# Fitting a minibinder to the aromatic pocket of a PWWP domain

A tryptophan, flanked by two phenylalanines and a methionine, lines a pocket in our target, a PWWP domain-containing protein from Pancrustacea. A 75-residue helical minibinder was modelled across it. Every structure and every effect on binding here is a computed estimate, with no measurement behind it.

Target sequence: MTEGYKLGDLVWAKMKGFSPWPGRVSIPTPELKHPKKGMSVQCIYFFGTNNYAWIEEHNIKPYQEHKEQLIKSSKSAAFKEACNQIEDYIVHPEVR

Starting binder: NEELIRALEEEAERAFEEFAEYLRERGAERQARRLERRVRRLLRAARRGGSLRAFVRFFIATFRLNIEIMQEILQ

A model of the two together, with the target as the first chain:
Amino acid sequence: MTEGYKLGDLVWAKMKGFSPWPGRVSIPTPELKHPKKGMSVQCIYFFGTNNYAWIEEHNIKPYQEHKEQLIKSSKSAAFKEACNQIEDYIVHPEVR
Amino acid sequence: NEELIRALEEEAERAFEEFAEYLRERGAERQARRLERRVRRLLRAARRGGSLRAFVRFFIATFRLNIEIMQEILQ
């Protein structure tokens, strides 16, 4: 289930134990070592927590297409702030 | 603020417990113990602060720690 992600694409990324989290496809930082070869991964910048990770593509979904369901995934203040940040980013994309 | 704090604490605890179990199932006992020690330390610090902001910091730190360890596992 490869979705053909491009740099800057807005996404939901799923990690073990957490709700799907808003992020964007990004260029990795120098400190972020690439996973084992043959893995289908994207580097994701996470809104709210302001960090980067390699996430397997099958754990990533397009942001807008899944927003109605996934924006309700968590009640936590951290999740809500992350959602506010991506929505603000959409309105002000020229800043970054 | 009490309900918001509870939600942050519950989600972070669920996440680190699930991840620790995942790590142990894969034989990564050292990483699971490191995760548990670090999260317990972060939680104690948040409880000393007691504010919503302290628990938001706890949640973010736990989120980042889980990612750090998962990135090691992917190597």

The binder's third helix covered that pocket, made of the target's Trp21, Phe18, Phe46 and Met15, and continued toward the target's Trp54. Its first helix ran beside the target's loop from Lys16 to Ser19. Each candidate was built on the running best and compared with it.

## The pocket and its neighboring loop

The first candidate changed the binder's Phe19 to Leu, at a first-helix position that only grazed the target's Lys16. The complex was predicted to form about as readily. Leucine made no lasting target contact, suggesting that this graze mattered little. The starting design remained the running best.

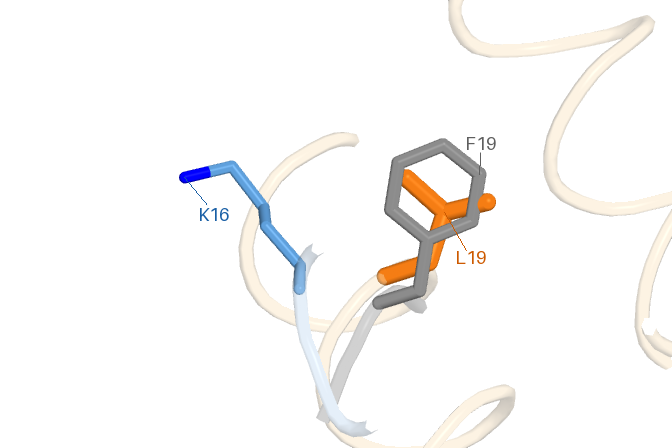
Phe19 to Leu beside the target's Lys16, with the old side chain gray, the new one orange and target residues blue. Only one of the repeated predictions is pictured each time, with dashes for its possible hydrogen bonds; only those that persist from model to model count as bonds in the text.

Next came Phe63 to Gln with Arg64 to Ala. The binder's Phe63 filled the pocket, touching the target's Met15, Phe18, Trp21, Phe46 and Thr49, while Arg64 hydrogen-bonded to Thr49's backbone and leaned on Asn51. Predicted recognition deteriorated sharply, and no reliable bound arrangement emerged. A polar amide probably suits this greasy hollow poorly, although losing the arginine may also have counted.

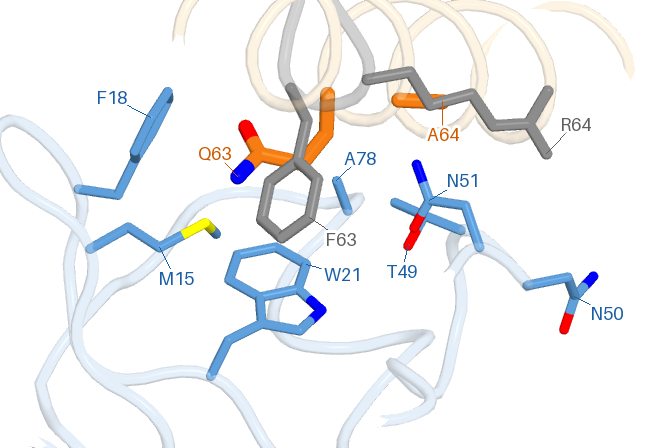
Phe63 to Gln and Arg64 to Ala, with the target's Met15, Phe18, Trp21, Thr49 and Asn51.

Phe63 to Trp, on its own, enlarged the ring in the pocket. Computed affinity fell steeply. Tryptophan kept the old contacts, reached the target's Asn51 and hydrogen-bonded to Thr49, so the contacts alone do not explain the drop. The larger ring may have fitted awkwardly.

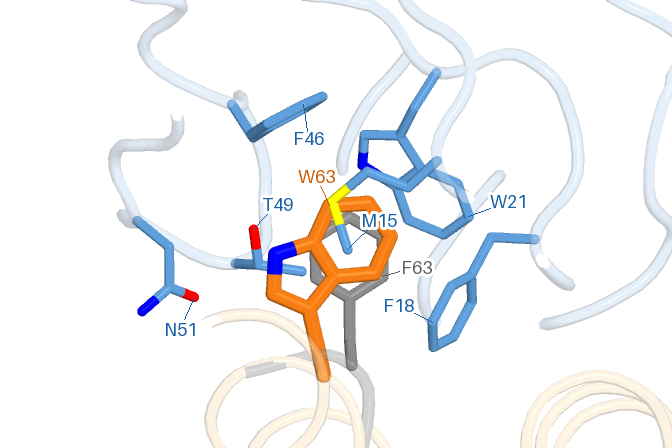
Phe63 to Trp among the target's Met15, Phe18, Trp21, Phe46, Thr49 and Asn51.

Phe63 to Tyr was paired with Leu74 to Val. Near the binder's C-terminus, Leu74 rested on the target's Met39 and shared a backbone hydrogen bond with Lys36. The pair severely compromised predicted affinity, leaving the binder's placement uncertain. Burying a hydroxyl in the pocket could be costly, but valine is also shorter and less at home in a helix.

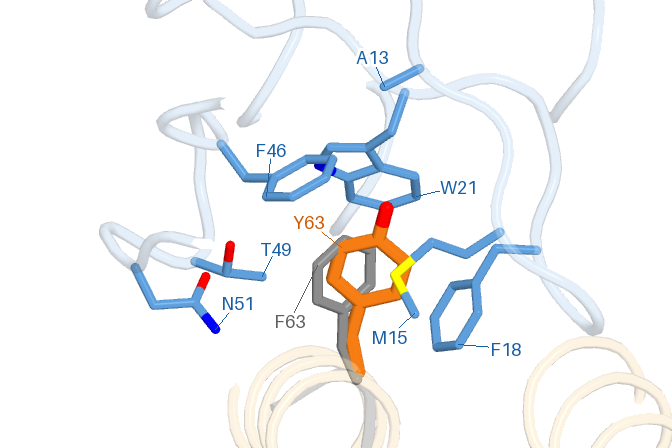
Phe63 to Tyr, with the target's Met15, Phe18, Trp21 and Phe46.

## The end of the third helix

Leu74 to Met altered that same neighbor of the target's Met39. The complex was predicted to form more readily. Methionine kept the backbone bond and also touched the target's Pro35 and Trp54, perhaps because its flexible chain settled well on this hydrophobic patch. It joined the running best.

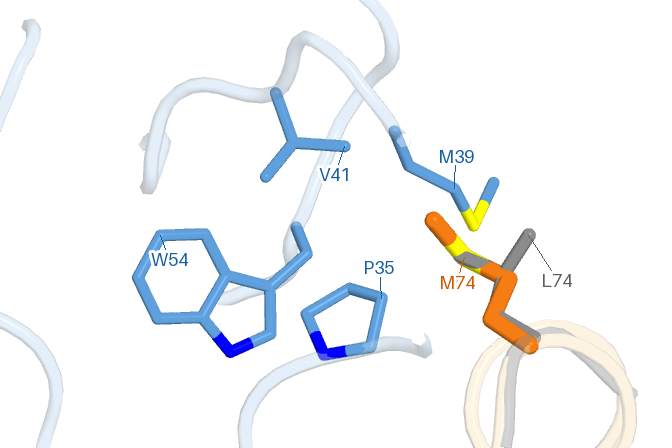
Leu74 to Met, with the target's Pro35, Met39, Val41 and Trp54.

Gln71 to Asp shortened a binder side chain that lay against the target's Leu32, Ala53 and Trp54 and hydrogen-bonded to Trp54's backbone. Modelled recognition deteriorated. Aspartate lost the bond and only brushed Leu32, probably being too short and too charged for this surface.

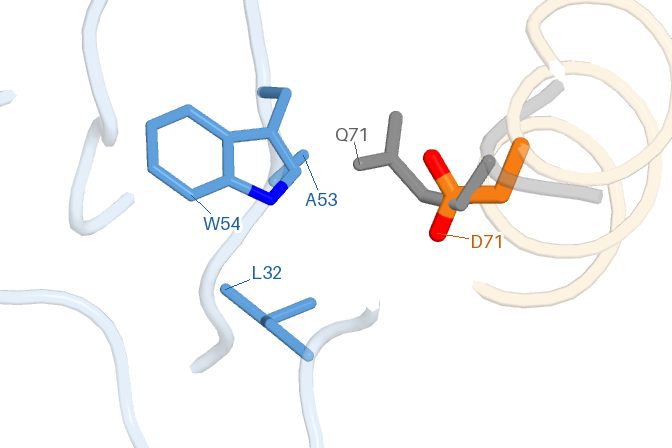
Gln71 to Asp, with the target's Leu32, Ala53 and Trp54.

## In and around the pocket

The next candidate combined Phe16 to Ala with Thr62 to Val. The binder's Phe16 had no persistent target contact, and Thr62 just skimmed the target's Phe18. Predicted affinity increased, and both changes were carried forward. Neither added a contact, and first-helix hydrogen bonds to the target's Ser19 and Gly17 disappeared. The benefit may have come from the binder's own packing, and cannot be assigned to either change.

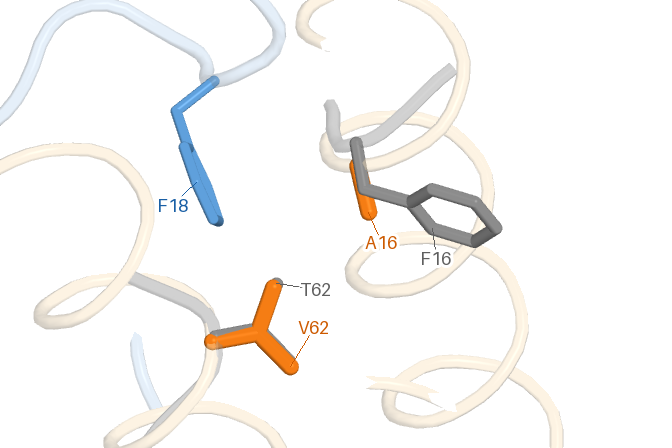
Thr62 to Val and Phe16 to Ala, with the target's Phe18.

Phe63 to Met put a flexible chain in place of the pocket-filling ring. This compromised predicted affinity. Methionine touched the same residues, while the binder's Ile67 lost the target's Ala53. A flat ring likely fits those aromatic walls more snugly.

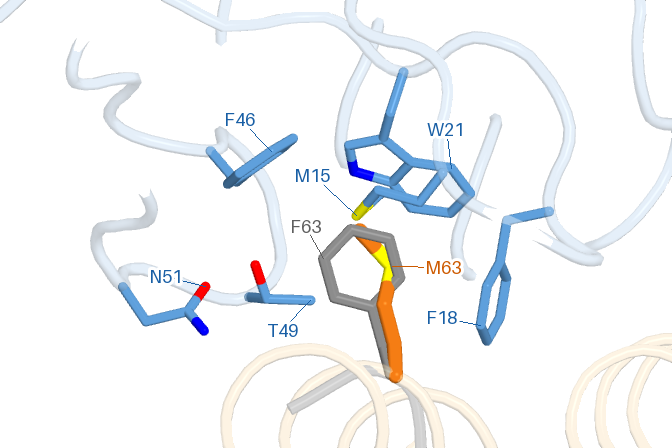
Phe63 to Met, with the target's Met15, Phe18, Trp21 and Phe46.

## Along both helices

Glu18 to Asp came with Gln71 to Tyr. The binder's Glu18 lay against the target's Gly17, and Gln71 was bonded to Trp54's backbone. The complex was expected to form about as readily, and neither change was kept. Aspartate stayed on Gly17. Tyrosine still touched Leu32 and Trp54 but bonded to the backbone of the target's Glu31 and Lys33 instead, plausibly an even trade.

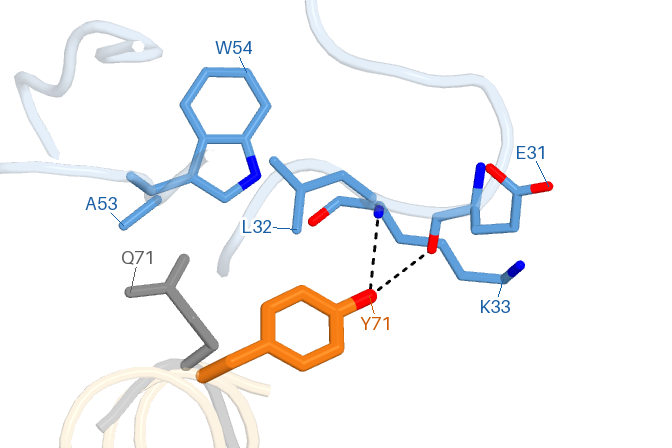
Gln71 to Tyr, with the target's Glu31, Leu32, Lys33 and Trp54.

Phe19 to Ile revisited a binder residue that by now rested on the target's Lys16. Predicted recognition deteriorated. Isoleucine preserved that contact, so the reason may lie elsewhere: unlike leucine, it branches close to the backbone, which helices tolerate less well.

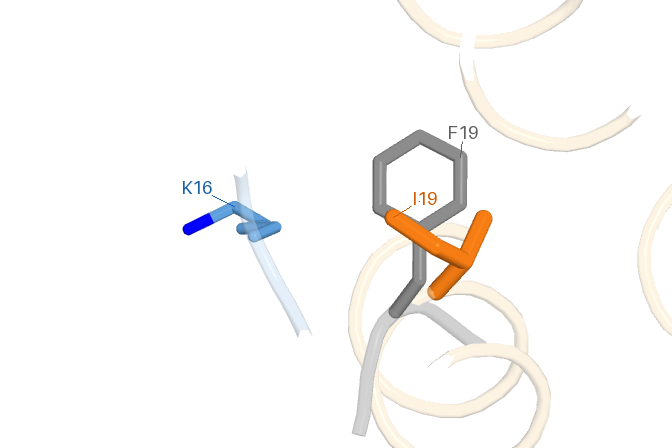
Phe19 to Ile beside the target's Lys16.

Phe63 to Trp in the pocket was then combined with Gln75 to Leu, where the binder's last residue touched the target's Lys33. Computed affinity decreased greatly. Leucine stayed on Lys33, and tryptophan hydrogen-bonded to the target's Thr49 and Asn51. However, the binder's Ile60 and Arg64 no longer packed against those two residues, hinting that the bigger ring disturbed the helix's seating.

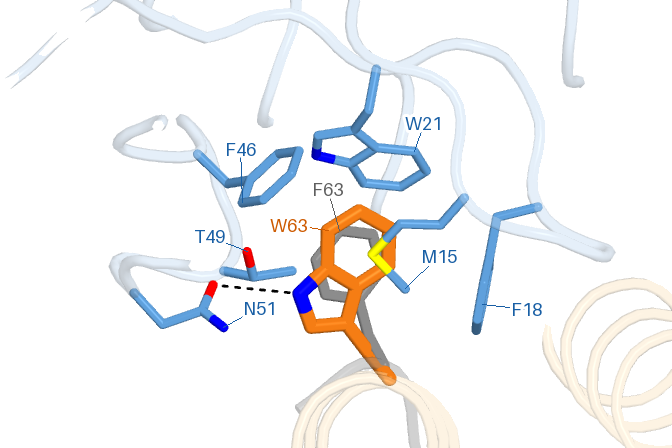
Phe63 to Trp, with the target's Trp21, Phe46, Thr49 and Asn51.

Ile67 to Ala trimmed a binder side chain one helical turn from Phe63, where it touched the target's Met15, Phe46 and Ala53. The change boosted predicted affinity and entered the running best. Alanine touched only Met15, but its neighbors gained: Val62 met the target's Phe18, Phe63 reached Asn51, and Asn66 hydrogen-bonded to Lys16's backbone. Less bulk seems to have let the helix settle closer.

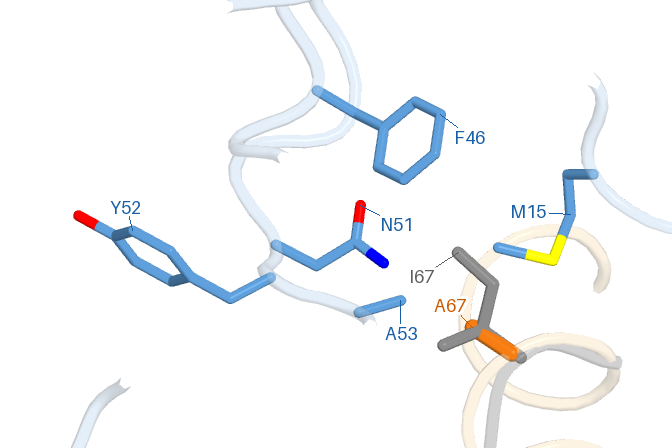
Ile67 to Ala, with the target's Met15, Phe46, Asn51 and Ala53.

Phe59 to Leu replaced a binder ring at the pocket's rim, against the target's Phe18, Trp21 and Ala78. The complex was predicted to form as readily, and phenylalanine stayed. Leucine reached the same partners, so the rim appears to need hydrophobic bulk more than aromaticity.

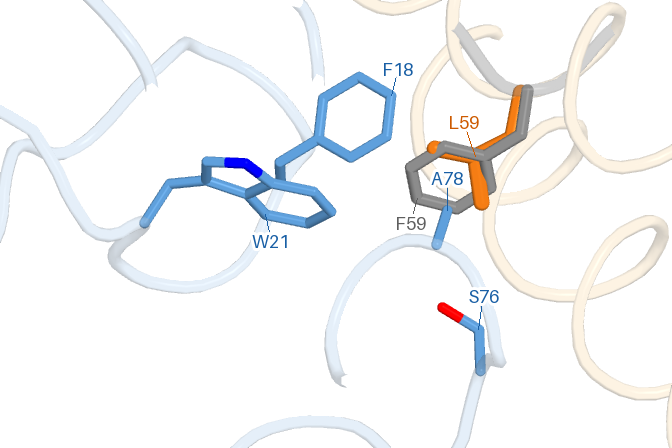
Phe59 to Leu, with the target's Phe18, Trp21, Ser76 and Ala78.

Glu18 to Pro was tested with Ile60 to Met. These binder residues touched the target's Gly17 and Thr49, respectively. Modelled recognition deteriorated badly. Methionine additionally reached the target's Gly48, Ala78 and Glu81, but proline made no stable contact, and the binder's Leu8 and Phe19 lost their partners. Proline disrupting the first helix is the likelier cause, though it was never tested alone.

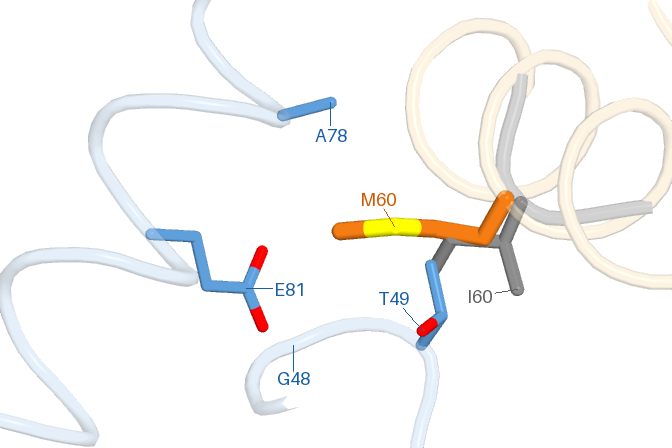
Ile60 to Met, with the target's Gly48, Thr49, Ala78 and Glu81.

## The edges of the interface

Met74 to Phe placed a binder ring on the target's Pro35, Met39 and Trp54 patch. Predicted affinity held, and methionine stayed. Phenylalanine kept those contacts and added the target's Glu56, while the binder's Gln75 lost Lys33. The patch seems to accept different hydrophobic shapes.

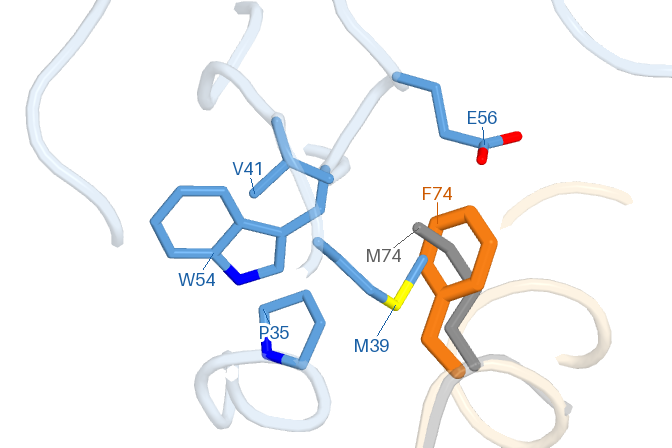
Met74 to Phe, with the target's Pro35, Met39, Trp54 and Glu56.

Glu11 to Tyr accompanied Tyr22 to Met in the binder's first helix. Glu11 hydrogen-bonded to the target's Ser74, and Tyr22 leaned on Lys16. The pair spared predicted affinity and was not adopted. Methionine kept the Lys16 contact, while the new tyrosine touched the target's Phe18 and Ser76 and bonded to Ser19. Contacts lost by the binder's Leu8 and Val62 may have offset these gains.

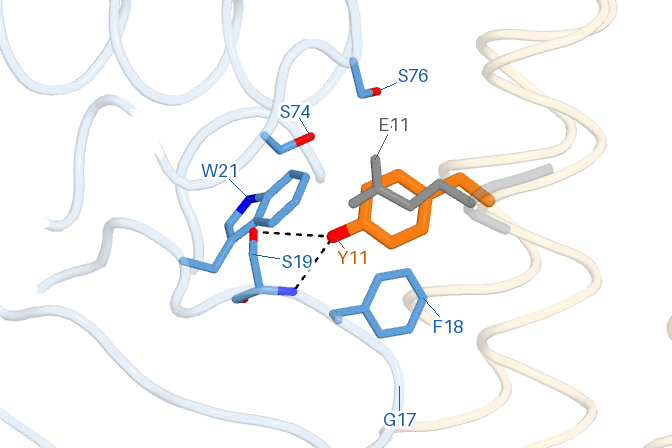
Glu11 to Tyr, with the target's Phe18, Ser19, Ser74 and Ser76.

Glu18 to Tyr and Tyr22 to Gln changed binder residues facing the target's Gly17 and Lys16. The complex was predicted to form less readily. The new tyrosine reached Lys16, but neither Gln22 nor the binder's Phe19 held on to it. Thinner hydrophobic cover over the lysine's long stem is one possible explanation.

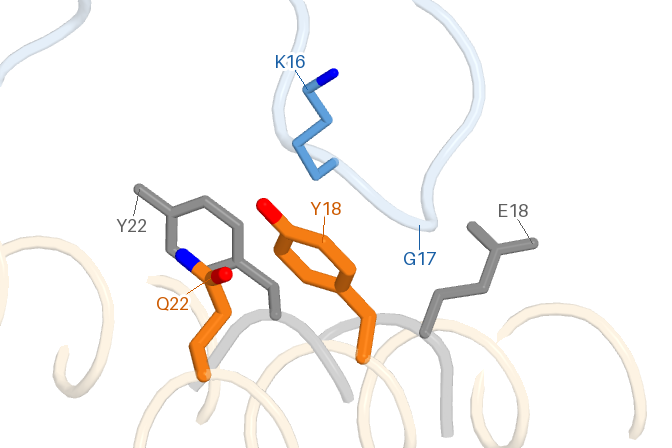
Glu18 to Tyr and Tyr22 to Gln, with the target's Lys16 and Gly17.

Met74 to Leu restored the binder's original residue beside the target's Pro35, Met39 and Trp54. Predicted recognition was essentially unaltered, so methionine remained. Leucine now made all the same contacts, suggesting that methionine's earlier advantage depended on the rest of the binder.

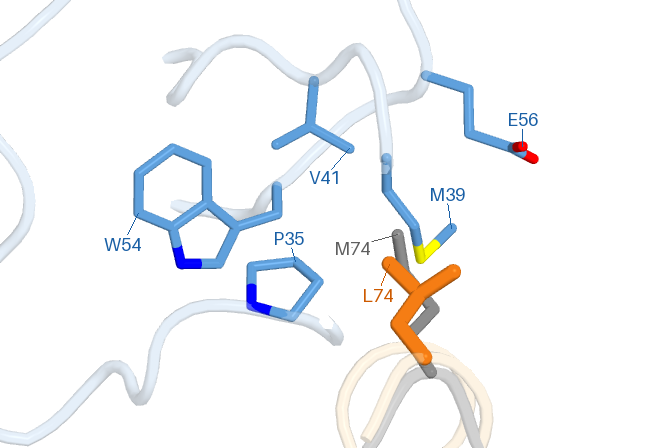
Met74 to Leu, with the target's Pro35, Met39 and Trp54.

Val62 to Ile lengthened a binder side chain resting on the target's Phe18. Computed affinity held, and valine stayed. Isoleucine touched the same ring, and its extra carbon apparently added little.

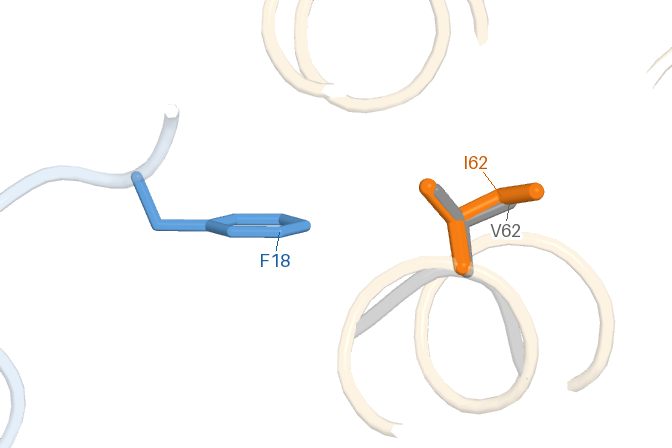
Val62 to Ile beside the target's Phe18.

## What this target wants

The overall best design carried Phe16 to Ala, Thr62 to Val, Ile67 to Ala and Leu74 to Met. It was predicted to bind far better than the start, with a confidently modelled interface.

Final binder: NEELIRALEEEAERAAEEFAEYLRERGAERQARRLERRVRRLLRAARRGGSLRAFVRFFIAVFRLNAEIMQEIMQ

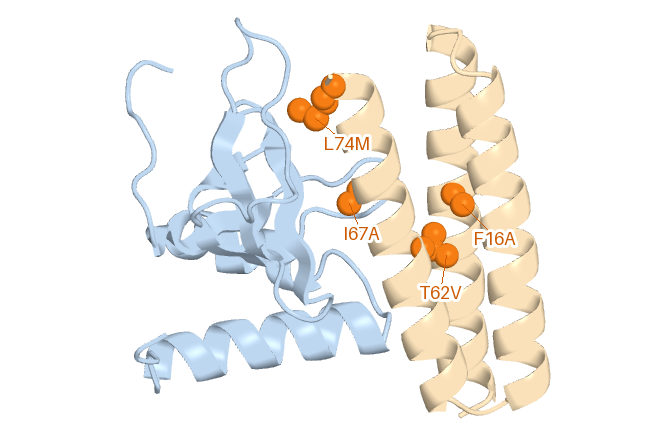
The final complex, with the target pale blue, the binder pale orange and side chains that differ from the start shown as orange spheres.

Above all, the predictions favor phenylalanine at binder position 63, in the pocket of Met15, Phe18, Trp21 and Phe46. Around it they favor a small residue at 67 and hydrophobic ones at 59 (Phe or Leu) and 62 (Val or Ile). Farther along, binder position 71 seems to need enough length to touch the target's Trp54 and hydrogen-bond to nearby backbone, while 74 accepts Met, Leu or Phe. On the first helix, the models favor keeping nonpolar cover over the target's Lys16.

The predictions argue against Trp or Met at binder position 63, Asp at 71 and Ile at 19. On evidence from paired changes only, they also discourage Gln or Tyr at 63 and proline within the first helix. Extra contacts alone were a poor guide: the models preferred a well-fitted ring in the pocket, with room for its helix to settle.